Engineer: The starting design is a nanobody against nitrogen regulatory protein P-II from Cyclobacteriaceae, with each chain numbered sequentially.

Target: MKFKIIMALVRPTITEKVLDAARKAGATGDVIISARGSGSSKSKSFFGLELQDQTEILMFLVEQHTVESIIEAIQKAGELNEPGMGIAFVLNVEKVAGLESQMEKFKEQARSKYL

Nanobody: DVQLQASGGGSVQAGGSLRLSCVASQNLDSFYVMGWYRQVPGSQRERVALISRRGTDYAGSVEGRFTISRDNAKNSIYLQMNNLKPEDSAVYYCRASDDDIYWGQGTQVTVSS

A model of the two together, with the target as the first chain:
Amino acid sequence: MKFKIIMALVRPTITEKVLDAARKAGATGDVIISARGSGSSKSKSFFGLELQDQTEILMFLVEQHTVESIIEAIQKAGELNEPGMGIAFVLNVEKVAGLESQMEKFKEQARSKYL
Amino acid sequence: DVQLQASGGGSVQAGGSLRLSCVASQNLDSFYVMGWYRQVPGSQRERVALISRRGTDYAGSVEGRFTISRDNAKNSIYLQMNNLKPEDSAVYYCRASDDDIYWGQGTQVTVSS
């Protein structure tokens, strides 16, 4: 079973909407990291965001076959096609440990995706 | 049914101020996010400011001049617009979002030089 990390960089104002949409689409958990850009005044946007004091990084560990449905929900809820609203991208996970308590949930979601 | 009633638009000279108000038909905590958008004829609506329990954000063109706030007791959000410029002239719309998106009626802001 392969896992991916979905990273969504969003304005804090839309964080709750994005989290709930990702959960409805099958995400089983998330991590919220507070961050901010440190670019120069000439760099008015960064990672699809307008330069801001505060940005939230939402991290979702997901089973590889659930990625498309979850990132689509994130993109819609976060309105990421609008300028300055944010960006989402996917990272490979080479190796994972500490998921034993969650493995049955990931297996169930993978099976329902391929029925 | 969610209703949003926007008011406070008008005409003002450049450098002036206006305060927009938007009253919702239900408690503001029922929404993920609320905010103000504006539209010039022939263009798409653009984000001006958003507010939620987690904070506020502003379009770069208005940052430092506009302030969004909320008053849960009055089910209202406000947009204080200072140092207005002719390019701020537009119809301003209040917006609220839960799983769906709700728009108020527009209120015209006209800034003359």
């Amino acid at each position: 079973m392969k896992f991916k990390i979905i990273m969504a960089l969003v304005r804090p104002t839309i964080t709750e909407k994005v989290l709930d949409a990702a959960r409805k689409a099958g995400a089983t958990g998330d991590v919220i990291i507070s961050a901010r850009g440190s670019g120069s005044s000439k760099s008015k946007s960064f990672f699809g965001l307008e330069l801001q004091d505060q940005t939230e990084i939402l991290m979702f560990l997901v089973e590889q076959h659930t990625v498309e449905s979850i990132i689509e929900a994130i993109q819609k809820a976060g309105e990421l096609n609008e300028p300055g609203m944010g960006i989402a991208f996917v990272l490979n996970v080479e190796k994972v440990a500490g998921l034993e308590s969650q493995m049955e949930k990931f297996k169930e979601q993978a099976r329902s995706k391929y029925l | 049914d969610v209703q949003l009633q926007a008011s406070g638009g008008g005409s003002v000279q450049a450098g002036g101020s206006l305060r927009l108000s938007c009253v919702a038909s239900q408690n503001l905590d029922s929404f993920y996010v609320m905010g103000w958008y504006r539209q010039v004829p022939g263009s798409q609506r653009e984000r001006v400011a958003l507010i939620s329990r987690r904070g506020t954000d502003y379009a770069g063109s208005v940052e430092g001049r506009f302030t969004i706030s909320r008053d849960n007791a009055k089910n209202s959000i406000y947009l204080q617009m200072n140092n207005l410029k002719p390019e701020d002239s537009a119809v301003y719309y209040c917006r609220a979002s839960d799983d769906d998106i709700y728009w108020g009626q527009g209120t015209q802001v006209t800034v003359s030089s």

How does it sit?

Analyst: Every structure and outcome here is predicted, with no binding measurements involved. The nanobody lies along the target's helix from P12 to K24. In CDR1, Y32 rests on target E16, K17 and D20, hydrogen-bonding to D20. In CDR2, L50 and S52 meet target T13, while R53, R54 and D57 form salt bridges with target E16, E56 and R11, respectively. In CDR3, R95 pairs with target E79, S97 hydrogen-bonds to K17, and D99 pairs with K24.

Engineer: For the first round, suppose I say Y32F, R54Y and D57N would impair recognition of the target. True?

Analyst: True, predicted recognition is severely impaired, with no reliable pose. F32 lacks the hydroxyl for bonding to target D20, and Y54 and N57 lack the charges that pair with target E56 and R11. Any of these losses could matter.

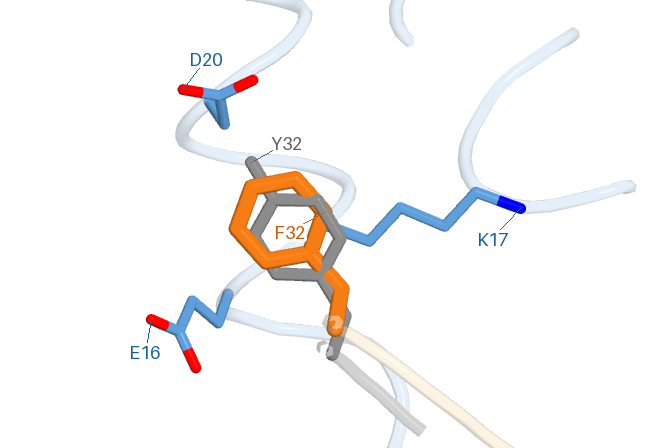
Y32F beside target E16, K17 and D20, with the old side chain gray, the new orange and target residues blue. Dashes in these pictures mark polar contacts in a single prediction; the text goes by what most predictions agree on, which may be fewer bonds.

Engineer: Do T56I and D57R make the starting binder stickier?

Analyst: No, far less sticky in the prediction, and its placement is uncertain. Binder T56 only grazes target T13, but D57 hydrogen-bonds to it and pairs with R11. Arginine at 57 would probably repel R11, though I56 may contribute too.

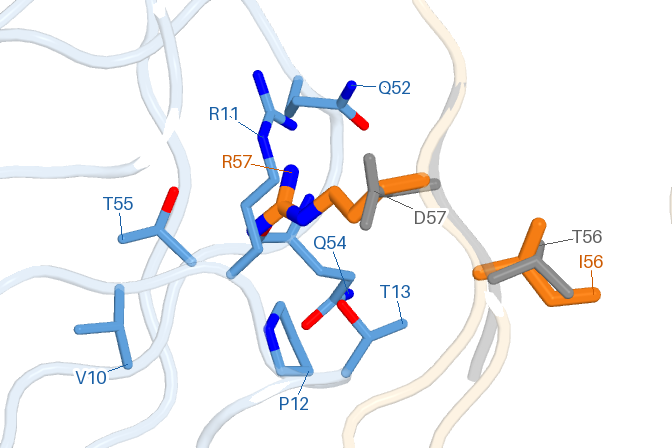
D57R and T56I, laid onto the earlier pose, near target R11 and T13.

Engineer: What are Y58D and D99E likely to do to binding?

Analyst: Likely nothing, so the start remains the incumbent. E99 keeps the salt bridge to target K24, while position 58 loses its backbone hydrogen bond to target Q52, which suggests that bond is dispensable.

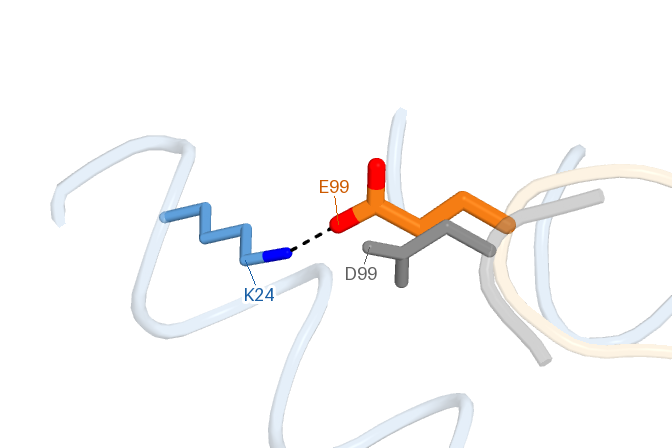
D99E with target K24.

Engineer: How do Y32S and R53A look for binding?

Analyst: Poor; predicted binding deteriorates, and no dependable pose emerges. Serine is too small to replace the ring lying across target E16, K17 and D20, and alanine cannot pair with E16. Both changes plausibly loosen the hold on the helix.

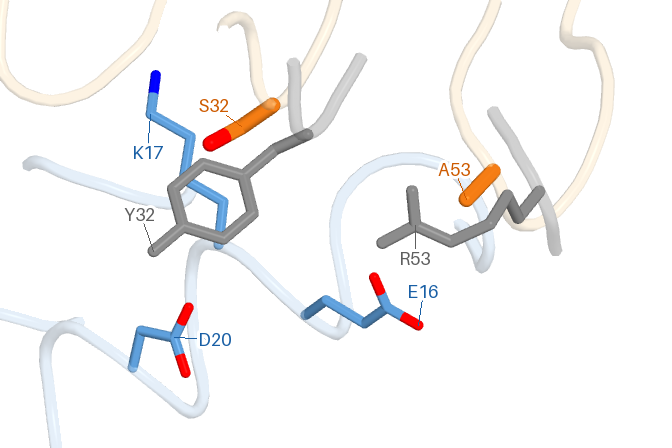
Y32S and R53A by target E16, K17 and D20.

Engineer: Pick the word for binding with S52V and I101V: stronger or weaker?

Analyst: Much weaker, as modelled, without a settled pose. Binder S52 hydrogen-bonds to the backbone of target T13, which valine's side chain cannot do. I101 scarcely reaches target K17, so I suspect S52V more, though it is not isolated.

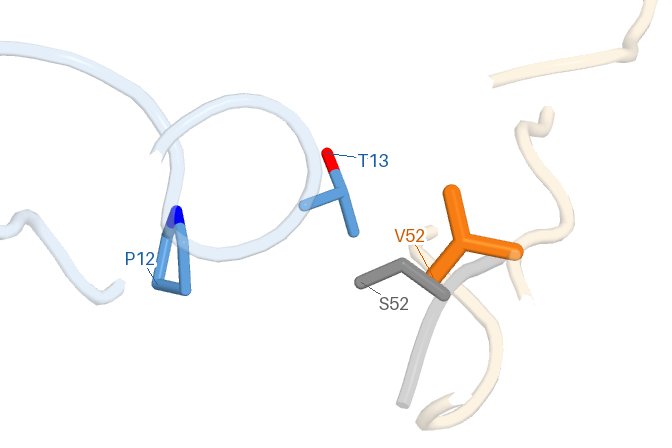
S52V next to target P12 and T13.

Engineer: How would binding shift if the binder took on D98T and D99L?

Analyst: It would probably strengthen, and this becomes the incumbent. Position 98 just brushes target K17 either way. L99 trades the K24 salt bridge for packing on target A21, and burying that small nonpolar patch may be worth more than an exposed ion pair. Elsewhere, binder V33 gains packing on target I14, while L50 eases off T13 and R47 loses its bridge to target E50.

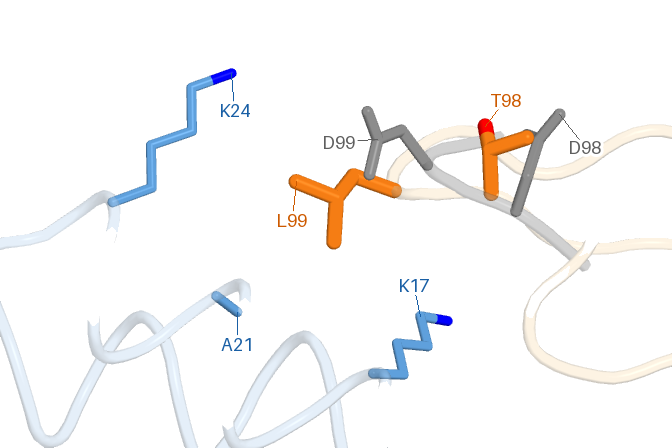
D99L and D98T with target K17, A21 and K24.

Engineer: On this new incumbent, R54S and R95H would impair recognition. True?

Analyst: True, and the predicted loss is large. Binder R54 packs on target T15 and E16 and pairs with E56; serine offers a hydrogen bond to the P12 backbone instead. H95 turns the target E79 salt bridge into a hydrogen bond, joined by binder Y37. These bonds seem poor substitutes for the arginines' charge and reach.

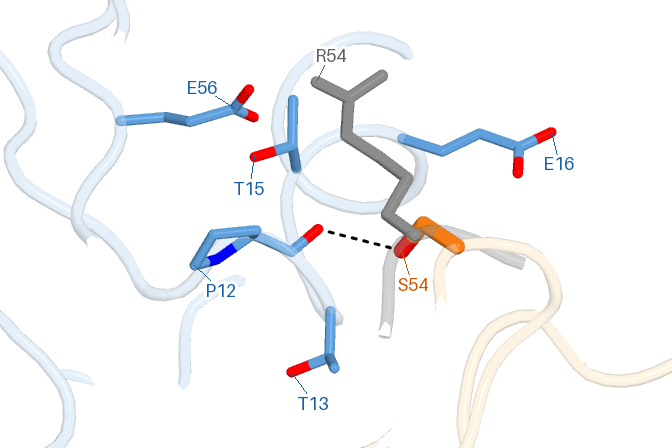
R54S among target P12, T15, E16 and E56.

Engineer: Do V33D and I101L make the incumbent stickier?

Analyst: No, about equally sticky by prediction, so neither is kept. D33 exchanges packing on target I14 for a salt bridge to K17, L101 makes no lasting contact, and binder R54 loses its packing on target T15 and E16. Gains and losses may cancel.

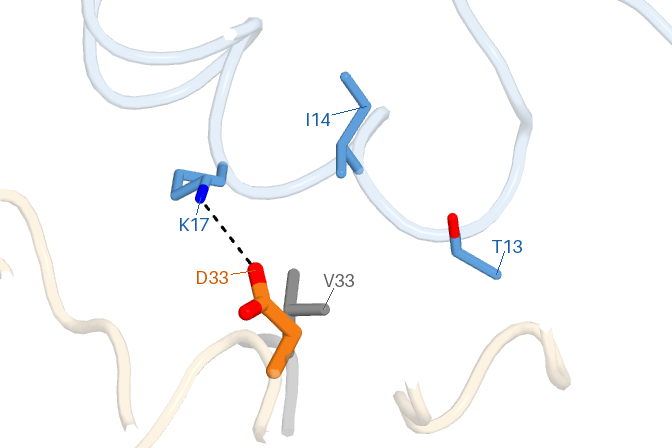
V33D near target T13, I14 and K17.

Engineer: What are Y32W, D57G and T98I likely to do?

Analyst: Likely diminish binding greatly, leaving no trustworthy pose. Tryptophan is bulkier than tyrosine and lacks its hydroxyl for target D20, while glycine removes the acid facing target R11. Position 98 has little contact to lose, making it the lesser suspect.

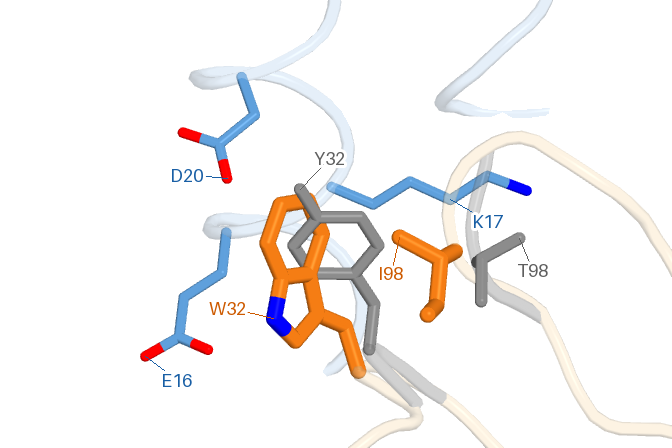
Y32W and T98I, laid onto the earlier pose, by target E16, K17 and D20.

Engineer: How do R53H, R95D and T98E look?

Analyst: Poor; computed binding deteriorates sharply. H53 hardly reaches target E16, losing that salt bridge, and D95 puts a negative charge beside target E79, a likely repulsion. E98 stays marginal to target K17, and binder R54 loses packing. New contacts from binder Y37 to E79 and L99 to K24 apparently cannot compensate.

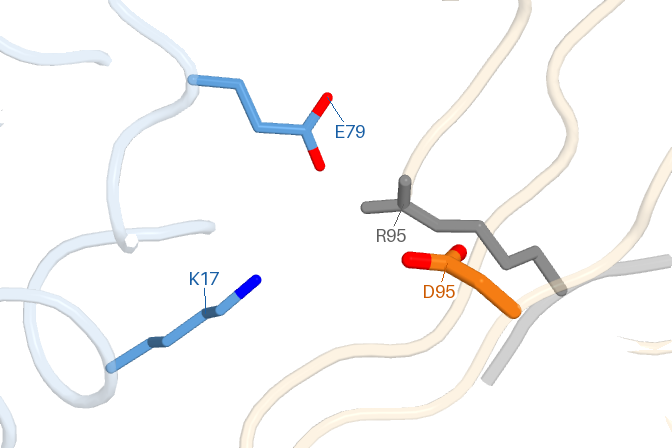
R95D with target K17 and E79.

Engineer: With Y32R and R54Y, is binding stronger or weaker?

Analyst: Far weaker in the model, with no clear placement. Arginine at 32 might seem suited to target E16 and D20, but it gives up the flat ring and would lie near K17. Tyrosine at 54 forfeits the salt bridge to target E56.

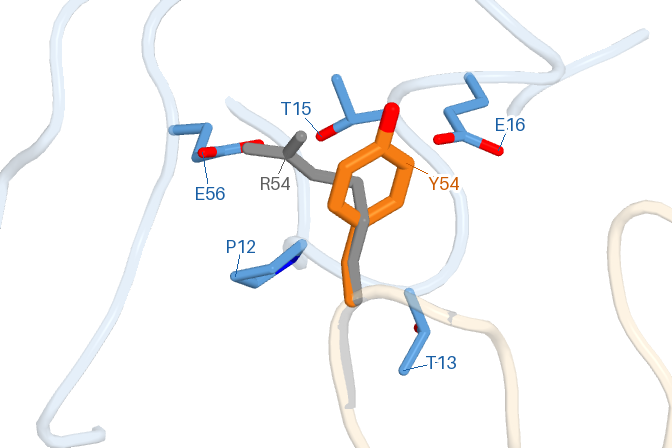
R54Y, laid onto the earlier pose, near target T15, E16 and E56.

Engineer: How would binding shift with V33I, L50M and S97D?

Analyst: It would probably strengthen, and all three carry forward in the new incumbent. The larger I33 keeps target I14 and also reaches K17. Where L50 only skims target T13, I14 and M85, flexible M50 settles against I14. D97 replaces a hydrogen bond to K17 with packing and a salt bridge. Nonpolar cover for I14 and an opposite charge for K17 both make sense, but their shares cannot be separated.

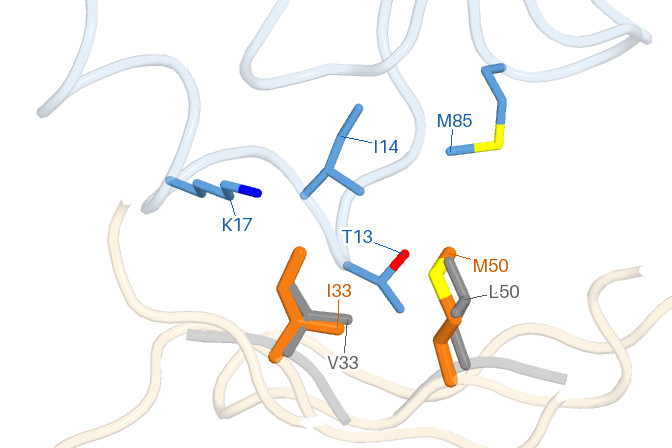
V33I and L50M around target T13, I14, K17 and M85.

Engineer: Adding R53N, R54F and D57P would impair recognition. True?

Analyst: True, heavily so by prediction, and the pose is unresolved. These changes strip CDR2 of the charges pairing with target E16, E56 and R11, and proline may also distort the loop.

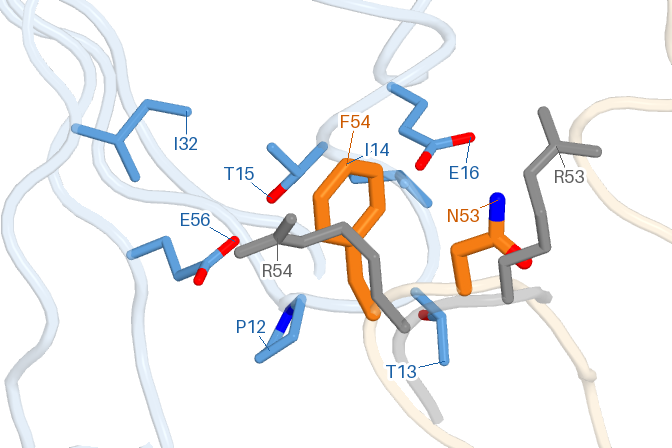
R54F and R53N, laid onto the earlier pose, near target T15, E16 and E56.

Engineer: Do Y32R, R95F and D97S make the incumbent stickier?

Analyst: No, it is expected to be much less sticky, with no convincing pose. The ring on the helix goes, along with the charges that pair with target E79 and K17. Serine at 97 works in earlier designs, so it is unlikely to explain this alone.

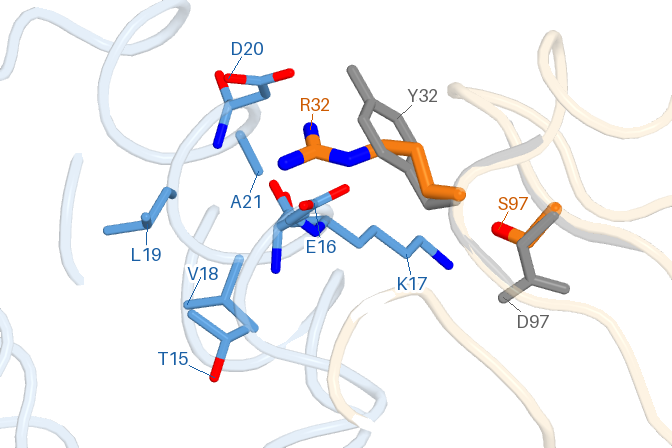
Y32R and D97S, laid onto the earlier pose, along target E16, K17 and D20.

Engineer: What are S52R, R53K and D97L likely to do?

Analyst: Likely diminish binding a great deal; placement is again uncertain. Arginine may crowd the spot where small S52 meets target T13, and leucine cannot pair with target K17. K53 keeps the charge for target E16, but this round cannot show whether lysine suffices.

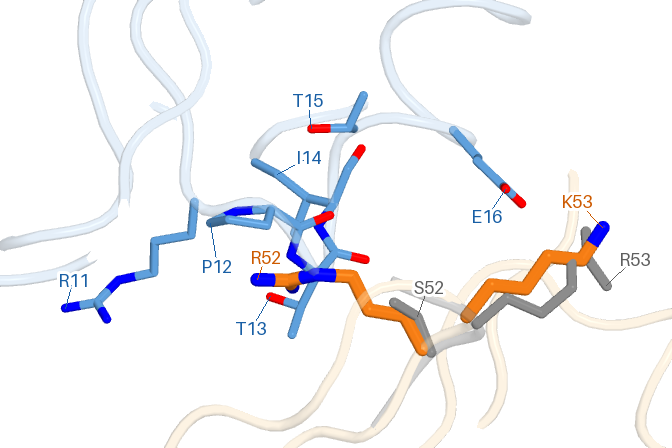
S52R and R53K, laid onto the earlier pose, by target T13 and E16.

Engineer: How do D97E and L99I look?

Analyst: Poor; predicted binding falls steeply despite the similar chemistry. The longer E97 still pairs with target K17 but comes near the like charge of target E79. I99, branching closer to the backbone, loses the packing on target A21, and binder I33 shifts from K17 toward T13. Length and shape seem to matter here.

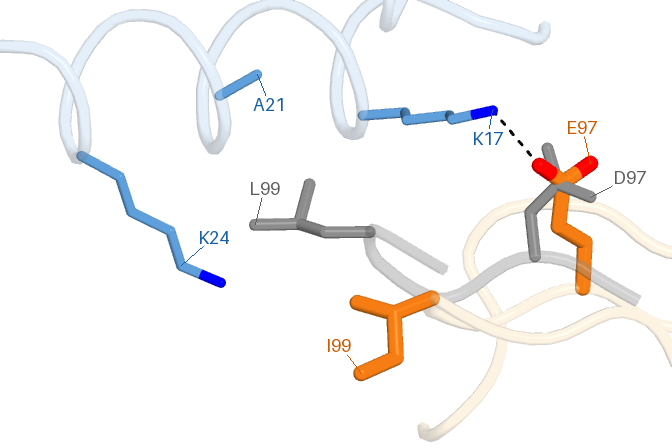
D97E and L99I with target K17, A21 and K24.

Engineer: Which design is best overall?

Analyst: The incumbent carrying V33I, L50M, S97D, D98T and D99L. Its predicted binding is far better than the start's, with a confidently modelled interface.

Final sequence: DVQLQASGGGSVQAGGSLRLSCVASQNLDSFYIMGWYRQVPGSQRERVAMISRRGTDYAGSVEGRFTISRDNAKNSIYLQMNNLKPEDSAVYYCRADTLDIYWGQGTQVTVSS

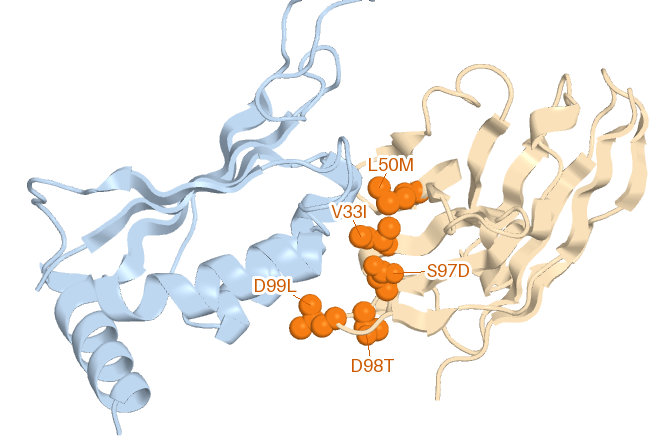
The final complex, target pale blue and binder pale orange, with side chains that differ from the start as orange spheres.

Engineer: So what does this target want from a binder?

Analyst: The predictions favor keeping Y32 across the target's helix, a small hydrogen-bonding S52 at target T13, and matched charges: binder R53, R54, D57 and R95 facing target E16, E56, R11 and E79. They also favor nonpolar I33 and M50 on target I14, the short acid D97 at K17, and leucine at 99 on A21. Binder positions 58 and 101 appear more forgiving.

They disfavor losing the tyrosine, removing or reversing those charges, enlarging 52, and pairing a longer acid at 97 with isoleucine at 99. Since every round combines changes, each single-position preference remains an inference.